# Reshaping a nanobody against a plant mannanase

Our target is mannan endo-1,4-beta-mannosidase from asterids.

Target sequence: MDILARVAIDVHYYNLFSSMFNSFTVEQHIEYVNSNRSAQLSEITTSNGPLTFVGEWVAALPVIDARKEEYYRKEDYQTFADAQLQVFNQATFGWAYWGLKTVNNYWNLEWMINNGYIKL

Starting nanobody, numbered sequentially: QVQLVESGGGLAQAGGSLRLSCAASGRTFSSSASAWFRQPPGKEREFVAAGNLGGGFRYYADSVKGRFTISRDNAKNTVYLQMNSLKPEDTAVYYCAAERPGGRFHSEASFYWGQGTQVTVSS

Predicted complex (target, then binder):
């Protein structure tokens, strides 16, 4: 039994809260998850090291203003969520969806599941 | 840890070019996005360009698309920003950034930051 099996590294991954992410298309958000987030989590997840935990994430996408007119489709949210789930399932301790129900529905995991945005 | 040092800033004329460099020292990670941000006078820091340089992705703010190019020299552990067709609006302190591979960091705290280099574009 690994002596570090009782220790977990907690990471938080949001594609929000930065002018970089605000500039991404949906395709770029998904690619960032599949490339950068996957590599980031893989680098900290070792066979003899601490367990890894994605302690905060959401399937919300940045909405900056209505003038973009590119509001996201349900399918966009579904593919973004699926990419994150596939990647964050690498975490050896698991993940936790960050639920702030007063923000909007995309920050509500129960709503996302009940409305077909996320399938576990 | 990672230390980032920018160089190559200075004075340029409108329509001219500058090449910024960001030398990384310490442990480098292929998973980390390399990015450039800038802070114009009296304004908040804004995104300029980013690259997942191991995967070939390049992202640019609309205001610089077609004029600026991010690139990397792996042998020198250096990220570049080639800035062409400079405009007075490009005047800013330019910051190199590298995304942290993990931790409980959010927003801009999720990056390592350089000290910045001044770019001034006169008309």
């Amino acid at each position: 039994m690994d002596i570090l099996a009782r220790v977990a590294i907690d990471v938080h991954y949001y594609n929000l809260f930065s002018s970089m992410f605000n500039s991404f298309t949906v395709e770029q958000h998904i690619e960032y998850v599949n490339s950068n987030r996957s590599a980031q989590l893989s680098e900290i997840t070792t066979s003899n090291g601490p367990l890894t935990f994605v302690g905060e994430w959401v399937a919300a996408l940045p909405v900056i203003d209505a003038r973009k007119e590119e509001y996201y489709r349900k399918e966009d949210y579904q593919t973004f969520a699926d990419a994150q789930l596939q990647v964050f399932n690498q975490a050896t301790f698991g993940w936790a969806y960050w639920g702030l129900k007063t923000v909007n529905n995309y920050w509500n995991l129960e709503w996302m599941i009940n409305n077909g945005y996320i399938k576990l | 840890q990672v230390q980032l040092v920018e160089s190559g800033g200075g004075l340029a004329q409108a329509g001219g070019s500058l090449r910024l460099s960001c030398a990384a020292s310490g442990r480098t990670f292929s998973s980390s996005a390399s990015a450039w941000f800038r802070q114009p006078p009296g304004k908040e820091r804004e995104f300029v360009a980013a690259g997942n340089l191991g995967g070939g992705f390049r992202y640019y703010a609309d205001s610089v698309k077609g004029r600026f190019t991010i690139s990397r020299d792996n042998a020198k552990n250096t990220v570049y920003l080639q800035m062409n067709s400079l405009k007075p609006e490009d005047t800013a302190v330019y910051y190199c950034a590298a995304e942290r591979p993990g931790g409980r960091f959010h927003s801009e705290a999720s990056f390592y930051w350089g000290q910045g280099t001044q770019v001034t574009v006169s008309s």

Every structure and binding effect we discuss is computed rather than measured.

## 1. P101V

We begin in the binder's CDR3 with P101V, and the predicted interaction gains strength over the starting design. Proline only grazes the target's Tyr13, Gln40 and Glu43, whereas valine settles against Gln40. That snugger fit to the helix may outweigh a lost contact between binder Ala33 and target Tyr32. This mutant becomes the incumbent, the best design so far and the one we build on.

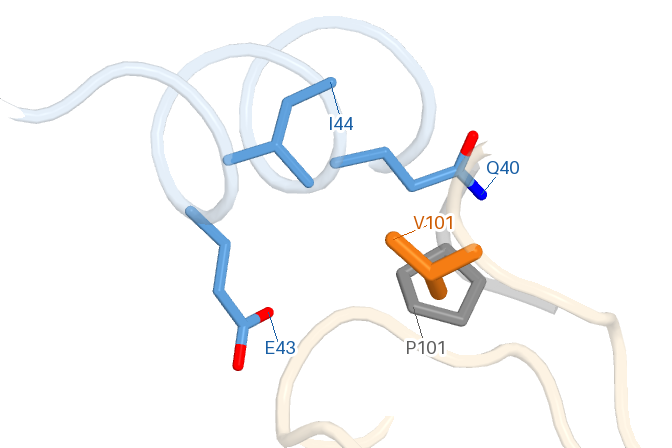
P101V beside target Gln40, Glu43 and Ile44, with the old side chain gray, the new one orange and target residues blue. In every panel, a dashed line is a polar contact in that particular model; only those that persist from model to model count as bonds in the text.

## 2. R104N

Against the incumbent, R104N, also in CDR3, ties on predicted affinity. Arginine lies against Asp10 and His12 on a target strand and forms a salt bridge with Asp10. Asparagine retains only the His12 contact. Perhaps the bridge is worth little, or new packing elsewhere compensates. A tie leaves the incumbent in place.

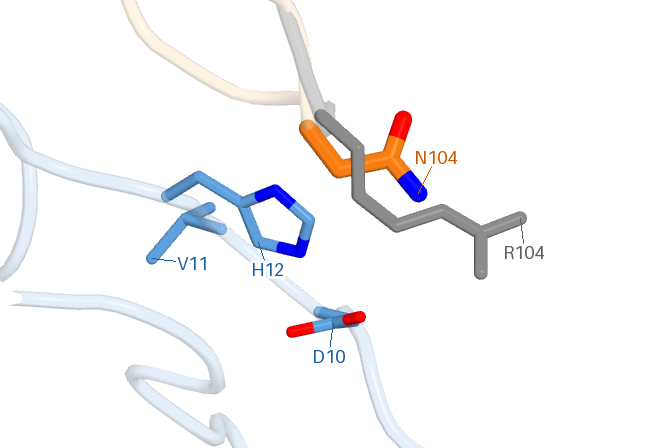
R104N with target Asp10, Val11 and His12.

## 3. R100K

For R100K, the model expects binding to hold. Both side chains are long and positive, and neither makes lasting contact with the target from this CDR3 position. We keep the incumbent.

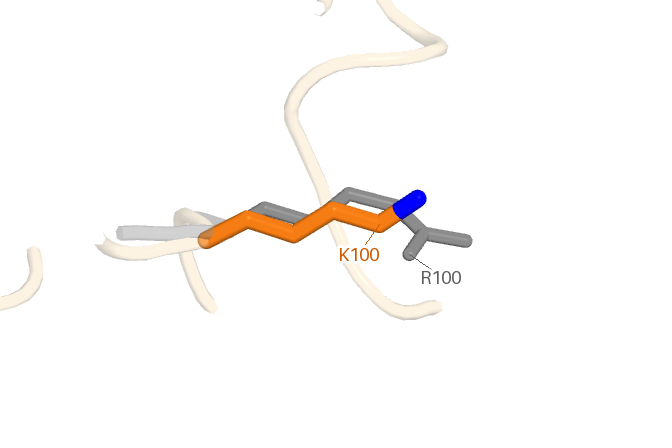
R100K, with no target residue near enough to draw.

## 4. S30N and R104E

In simulations of the complex, the mutant pairing S30N in CDR1 with R104E is predicted to bind less favorably than the incumbent. Binder Ser30's hydrogen bonds to target Glu43 disappear, as does the one from binder His106 to target His12. Glutamate also replaces the salt bridge to target Asp10 with a like charge. Repulsion is plausible, but we cannot separate the two substitutions.

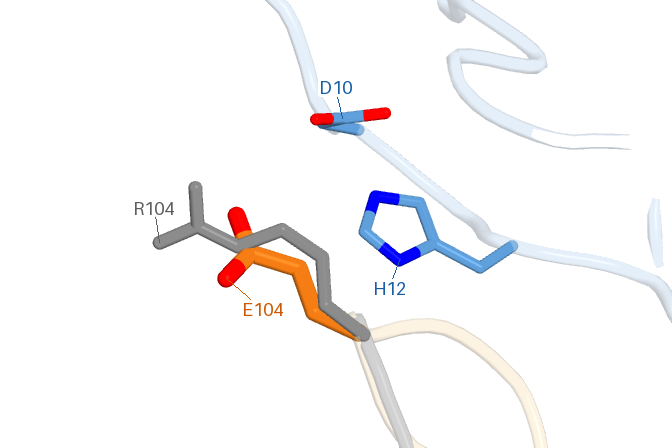
R104E next to target Asp10 and His12.

## 5. R104I

By the model's reckoning, R104I is as good a binder as the incumbent. Isoleucine preserves arginine's packing against target Asp10 and His12 without any charge. Two single substitutions have now removed the salt bridge at no apparent cost, which suggests it is dispensable. The incumbent stays.

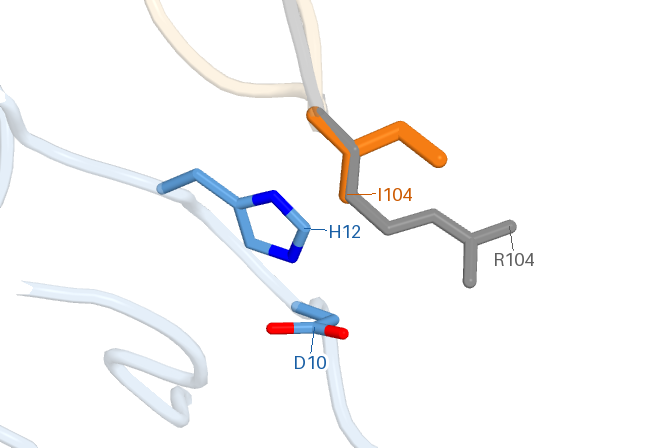
R104I alongside target Asp10 and His12.

## 6. S31Q

With S31Q in CDR1, the modelled interaction keeps the incumbent's strength. Serine nestles against target Ala39 and Gln40 and hydrogen-bonds to Glu43, while the longer glutamine merely brushes Glu43. Why no penalty? Other contacts may compensate: binder Arg27 gains a salt bridge to target Glu43, and binder Val101 a backbone hydrogen bond with target Tyr13. We stay with serine.

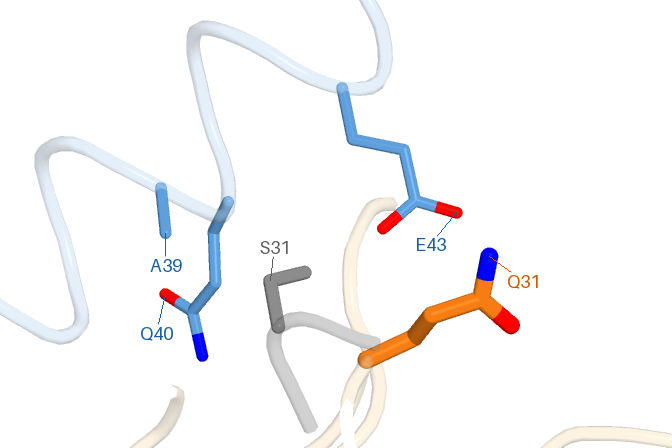
S31Q with target Ala39, Gln40 and Glu43.

## 7. S31L, E99R and F105G

The mutant combining S31L, E99R and F105G loses heavily to the incumbent on predicted affinity. The model cannot place it reliably, so we reason from the old contacts alone. In CDR3, binder Glu99 hydrogen-bonds to target Tyr32 and Gln40 and pairs with target Arg37, which an arginine could repel. Leucine lacks the hydroxyl that binder Ser31 offers target Glu43, while binder Phe105 only skims target His12. The charge reversal is a natural suspect, though nothing isolates it.

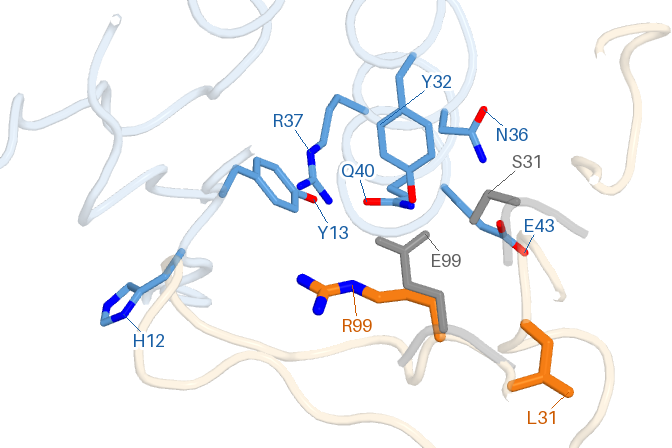
E99R and S31L laid onto the incumbent's pose, among target residues including Tyr32, Arg37, Gln40 and Glu43.

## 8. S31N and H106G

For S31N with H106G in CDR3, the model expects binding to fall. Asparagine still hydrogen-bonds to target Glu43, but gives up serine's backbone bond there and its packing against target Ala39 and Gln40. Glycine removes a ring that hydrogen-bonds to target His12 and rests against both it and Tyr14. Either loss could matter.

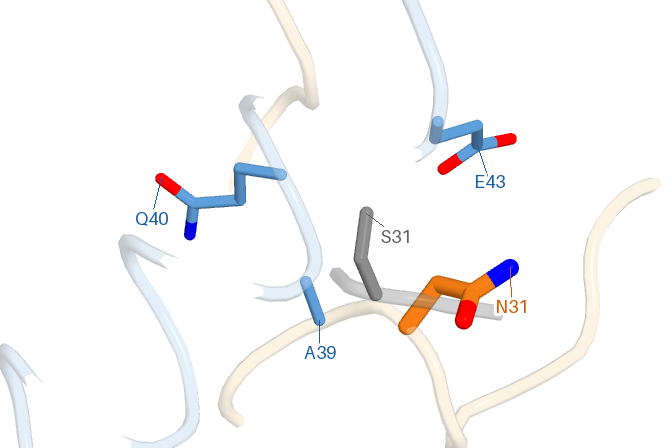
S31N near target Ala39, Gln40 and Glu43.

## 9. F29I

In simulations, F29I in CDR1 is predicted to bind as favorably as the incumbent. Phenylalanine leans on target Glu43, while the smaller isoleucine finds no consistent partner. The ring seems to contribute little, but the incumbent remains.

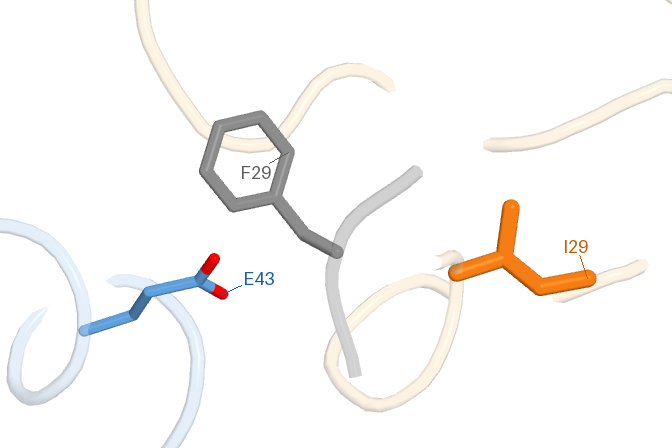
F29I beside target Glu43.

## 10. V101S

By the model's reckoning, V101S matches the incumbent. Serine maintains valine's packing against target Gln40, adding a hydrogen bond to target Glu43 and a backbone one with Tyr13. Meanwhile, CDR1 gains some contacts and loses others. New hydrogen bonds must pay for displacing water, which may be why we see no net gain. We keep valine.

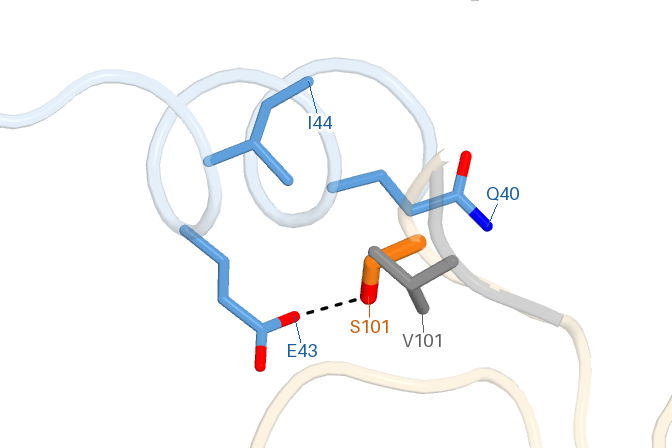
V101S with target Gln40, Glu43 and Ile44.

## 11. G103W

With G103W in CDR3, the predicted interaction loses strength against the incumbent. Glycine makes a backbone-to-backbone hydrogen bond with target His12, which tryptophan scarcely contacts. The bulky ring probably keeps the loop from lying close along the target strand.

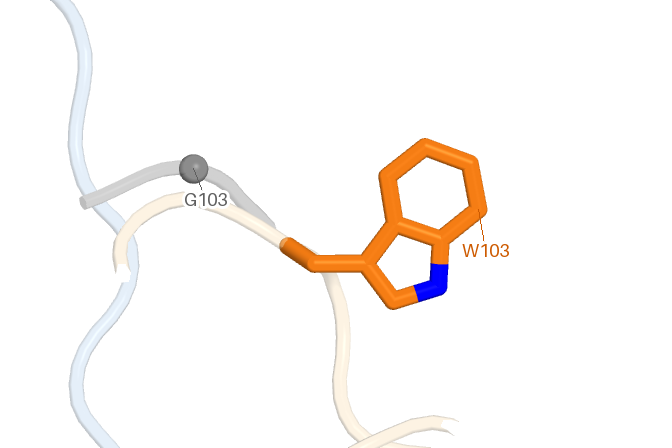
G103W, with the old binder laid onto the new pose and no target residue close enough to draw.

## 12. A33L and G102I

Against the incumbent, the mutant carrying A33L in CDR1 and G102I in CDR3 wins on predicted affinity. Alanine only grazes target Tyr32 and Asn36, whereas leucine reaches target Met20. Glycine hardly meets target Val11, whereas isoleucine rests against the target's Ile9, on the strand, and Ile44, on a helix.

Both substitutions bring nonpolar surfaces together, which likely explains the gain, although we cannot divide the credit. We carry both forward in the new incumbent.

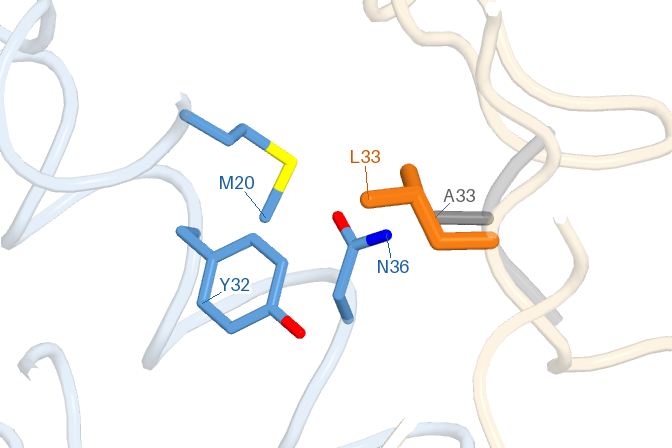
A33L among target Met20, Tyr32 and Asn36.

## 13. L33D and E99P

For L33D with E99P, the model expects binding to fall sharply. Aspartate trades leucine's nonpolar contact with target Met20 for a hydrogen bond to target Gln40. Proline cannot reproduce glutamate's bonds to target Tyr32, Arg37 and Gln40. Binder Phe29 and Ser30 also let go of target Glu43, and new contacts from binder Glu108 to target Ser18 and Ser19 apparently cannot cover these losses.

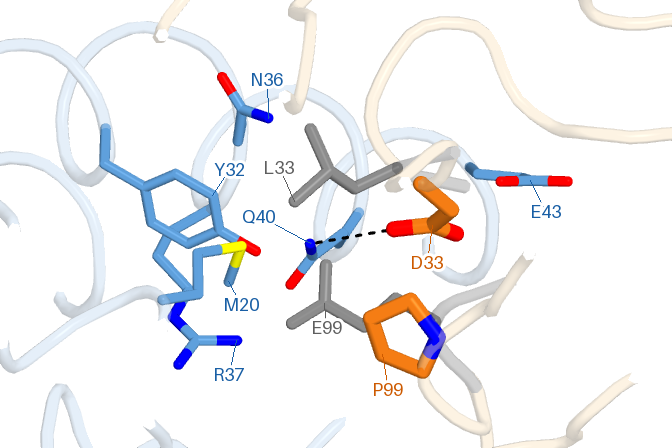
L33D and E99P amid target residues including Met20, Tyr32, Arg37 and Gln40.

## 14. S31N

Now take S31N alone: it is predicted to bind less favorably than the incumbent in simulations of the complex. Asparagine keeps contact with target Ala39 and a hydrogen bond to Glu43, but loses serine's packing against target Gln40 and its backbone bonds with Gln40 and Glu43. Serine seems to fit this helix especially well. Size cannot be the whole story, since glutamine tied earlier, possibly helped by contacts gained elsewhere.

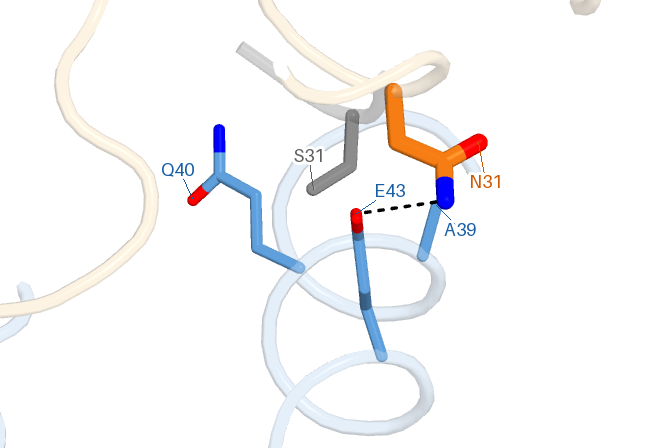
S31N facing target Ala39, Gln40 and Glu43.

## 15. S32Y

By the model's reckoning, S32Y in CDR1 is a weaker binder than the incumbent. Serine has no stable target partner, while tyrosine gains packing against target Ala39 and a backbone hydrogen bond with Asn36. But consider its neighbors: binder Phe29, Ser30 and Ser31 each lose a contact with target Glu43 or Gln40. The large ring may be nudging the loop out of place.

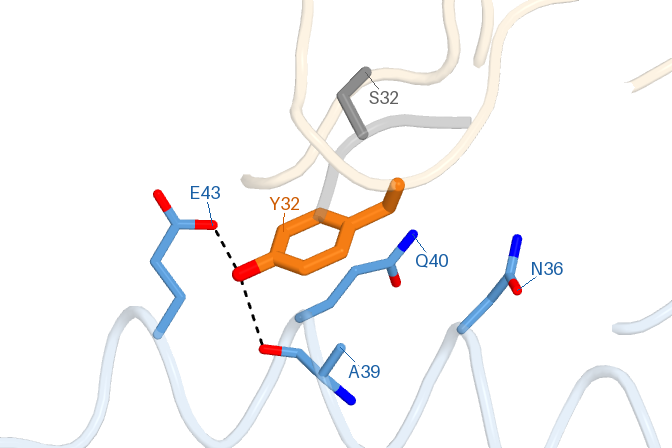
S32Y with target Asn36, Ala39, Gln40 and Glu43.

## 16. R100K, R104N and H106G

With R100K, R104N and H106G together, the predicted interaction gains strength over the incumbent. Lysine, like arginine before it, has no steady partner. The side-chain contacts of binder Arg104 and His106 with target Asp10, His12 and Tyr14 vanish. Instead, binder Asn104 and Gly106 both hydrogen-bond, backbone to backbone, with target His12, replacing the bond from binder Gly103. Binder Phe105 now lies against target Asp10 and His12.

We have met each substitution before in mutants that brought no gain. They may cooperate here, with glycine's flexibility letting the loop resettle along the strand. We keep all three.

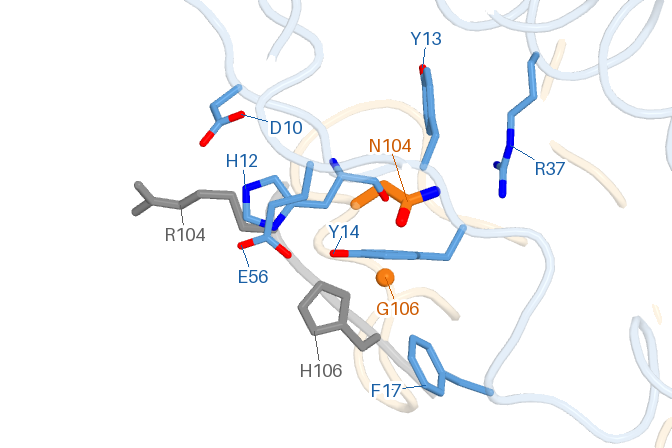
H106G and R104N near target residues including Asp10, His12 and Tyr14.

## What this target wants

That mutant is our best overall. It carries A33L, R100K, P101V, G102I, R104N and H106G, and is predicted to bind far better than the starting design, with moderate confidence in its modelled interface.

Final sequence: QVQLVESGGGLAQAGGSLRLSCAASGRTFSSSLSAWFRQPPGKEREFVAAGNLGGGFRYYADSVKGRFTISRDNAKNTVYLQMNSLKPEDTAVYYCAAEKVIGNFGSEASFYWGQGTQVTVSS

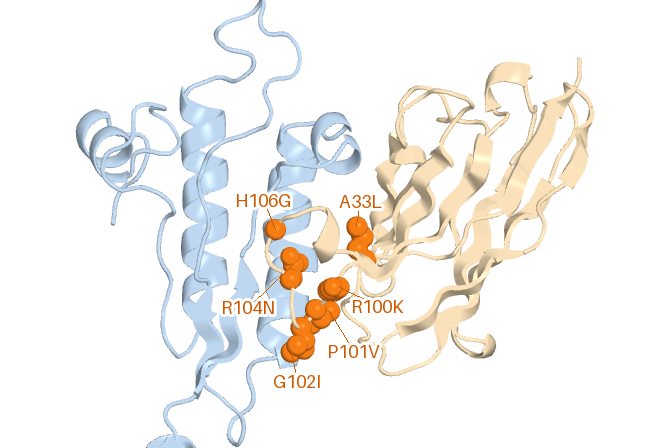
The whole final complex, with the target pale blue, the binder pale orange and side chains that differ from the start as orange spheres.

So what do the predictions favor? They favor nonpolar side chains at binder positions 33 and 102, tested as a pair: leucine against target Met20 and Tyr32, and isoleucine against target Ile9 and Ile44. The binder's aromatic Phe37, Phe47, Phe57 and Tyr59 add packing, though we never vary them.

Along the target helix bearing Arg37, Gln40 and Glu43, they favor serine at binder position 31, glutamate at 99, and valine or serine at 101. At target His12, they favor backbone pairing through binder Asn104 and Gly106, with Phe105 packed alongside and no need for a salt bridge to target Asp10.

They disfavor bulky rings at binder positions 32 and 103, and asparagine at 31. With less certainty, because these substitutions come in combinations, they warn against acids at binder positions 33 and 104, and against replacing binder Glu99, a change shared by both of the steepest predicted losses.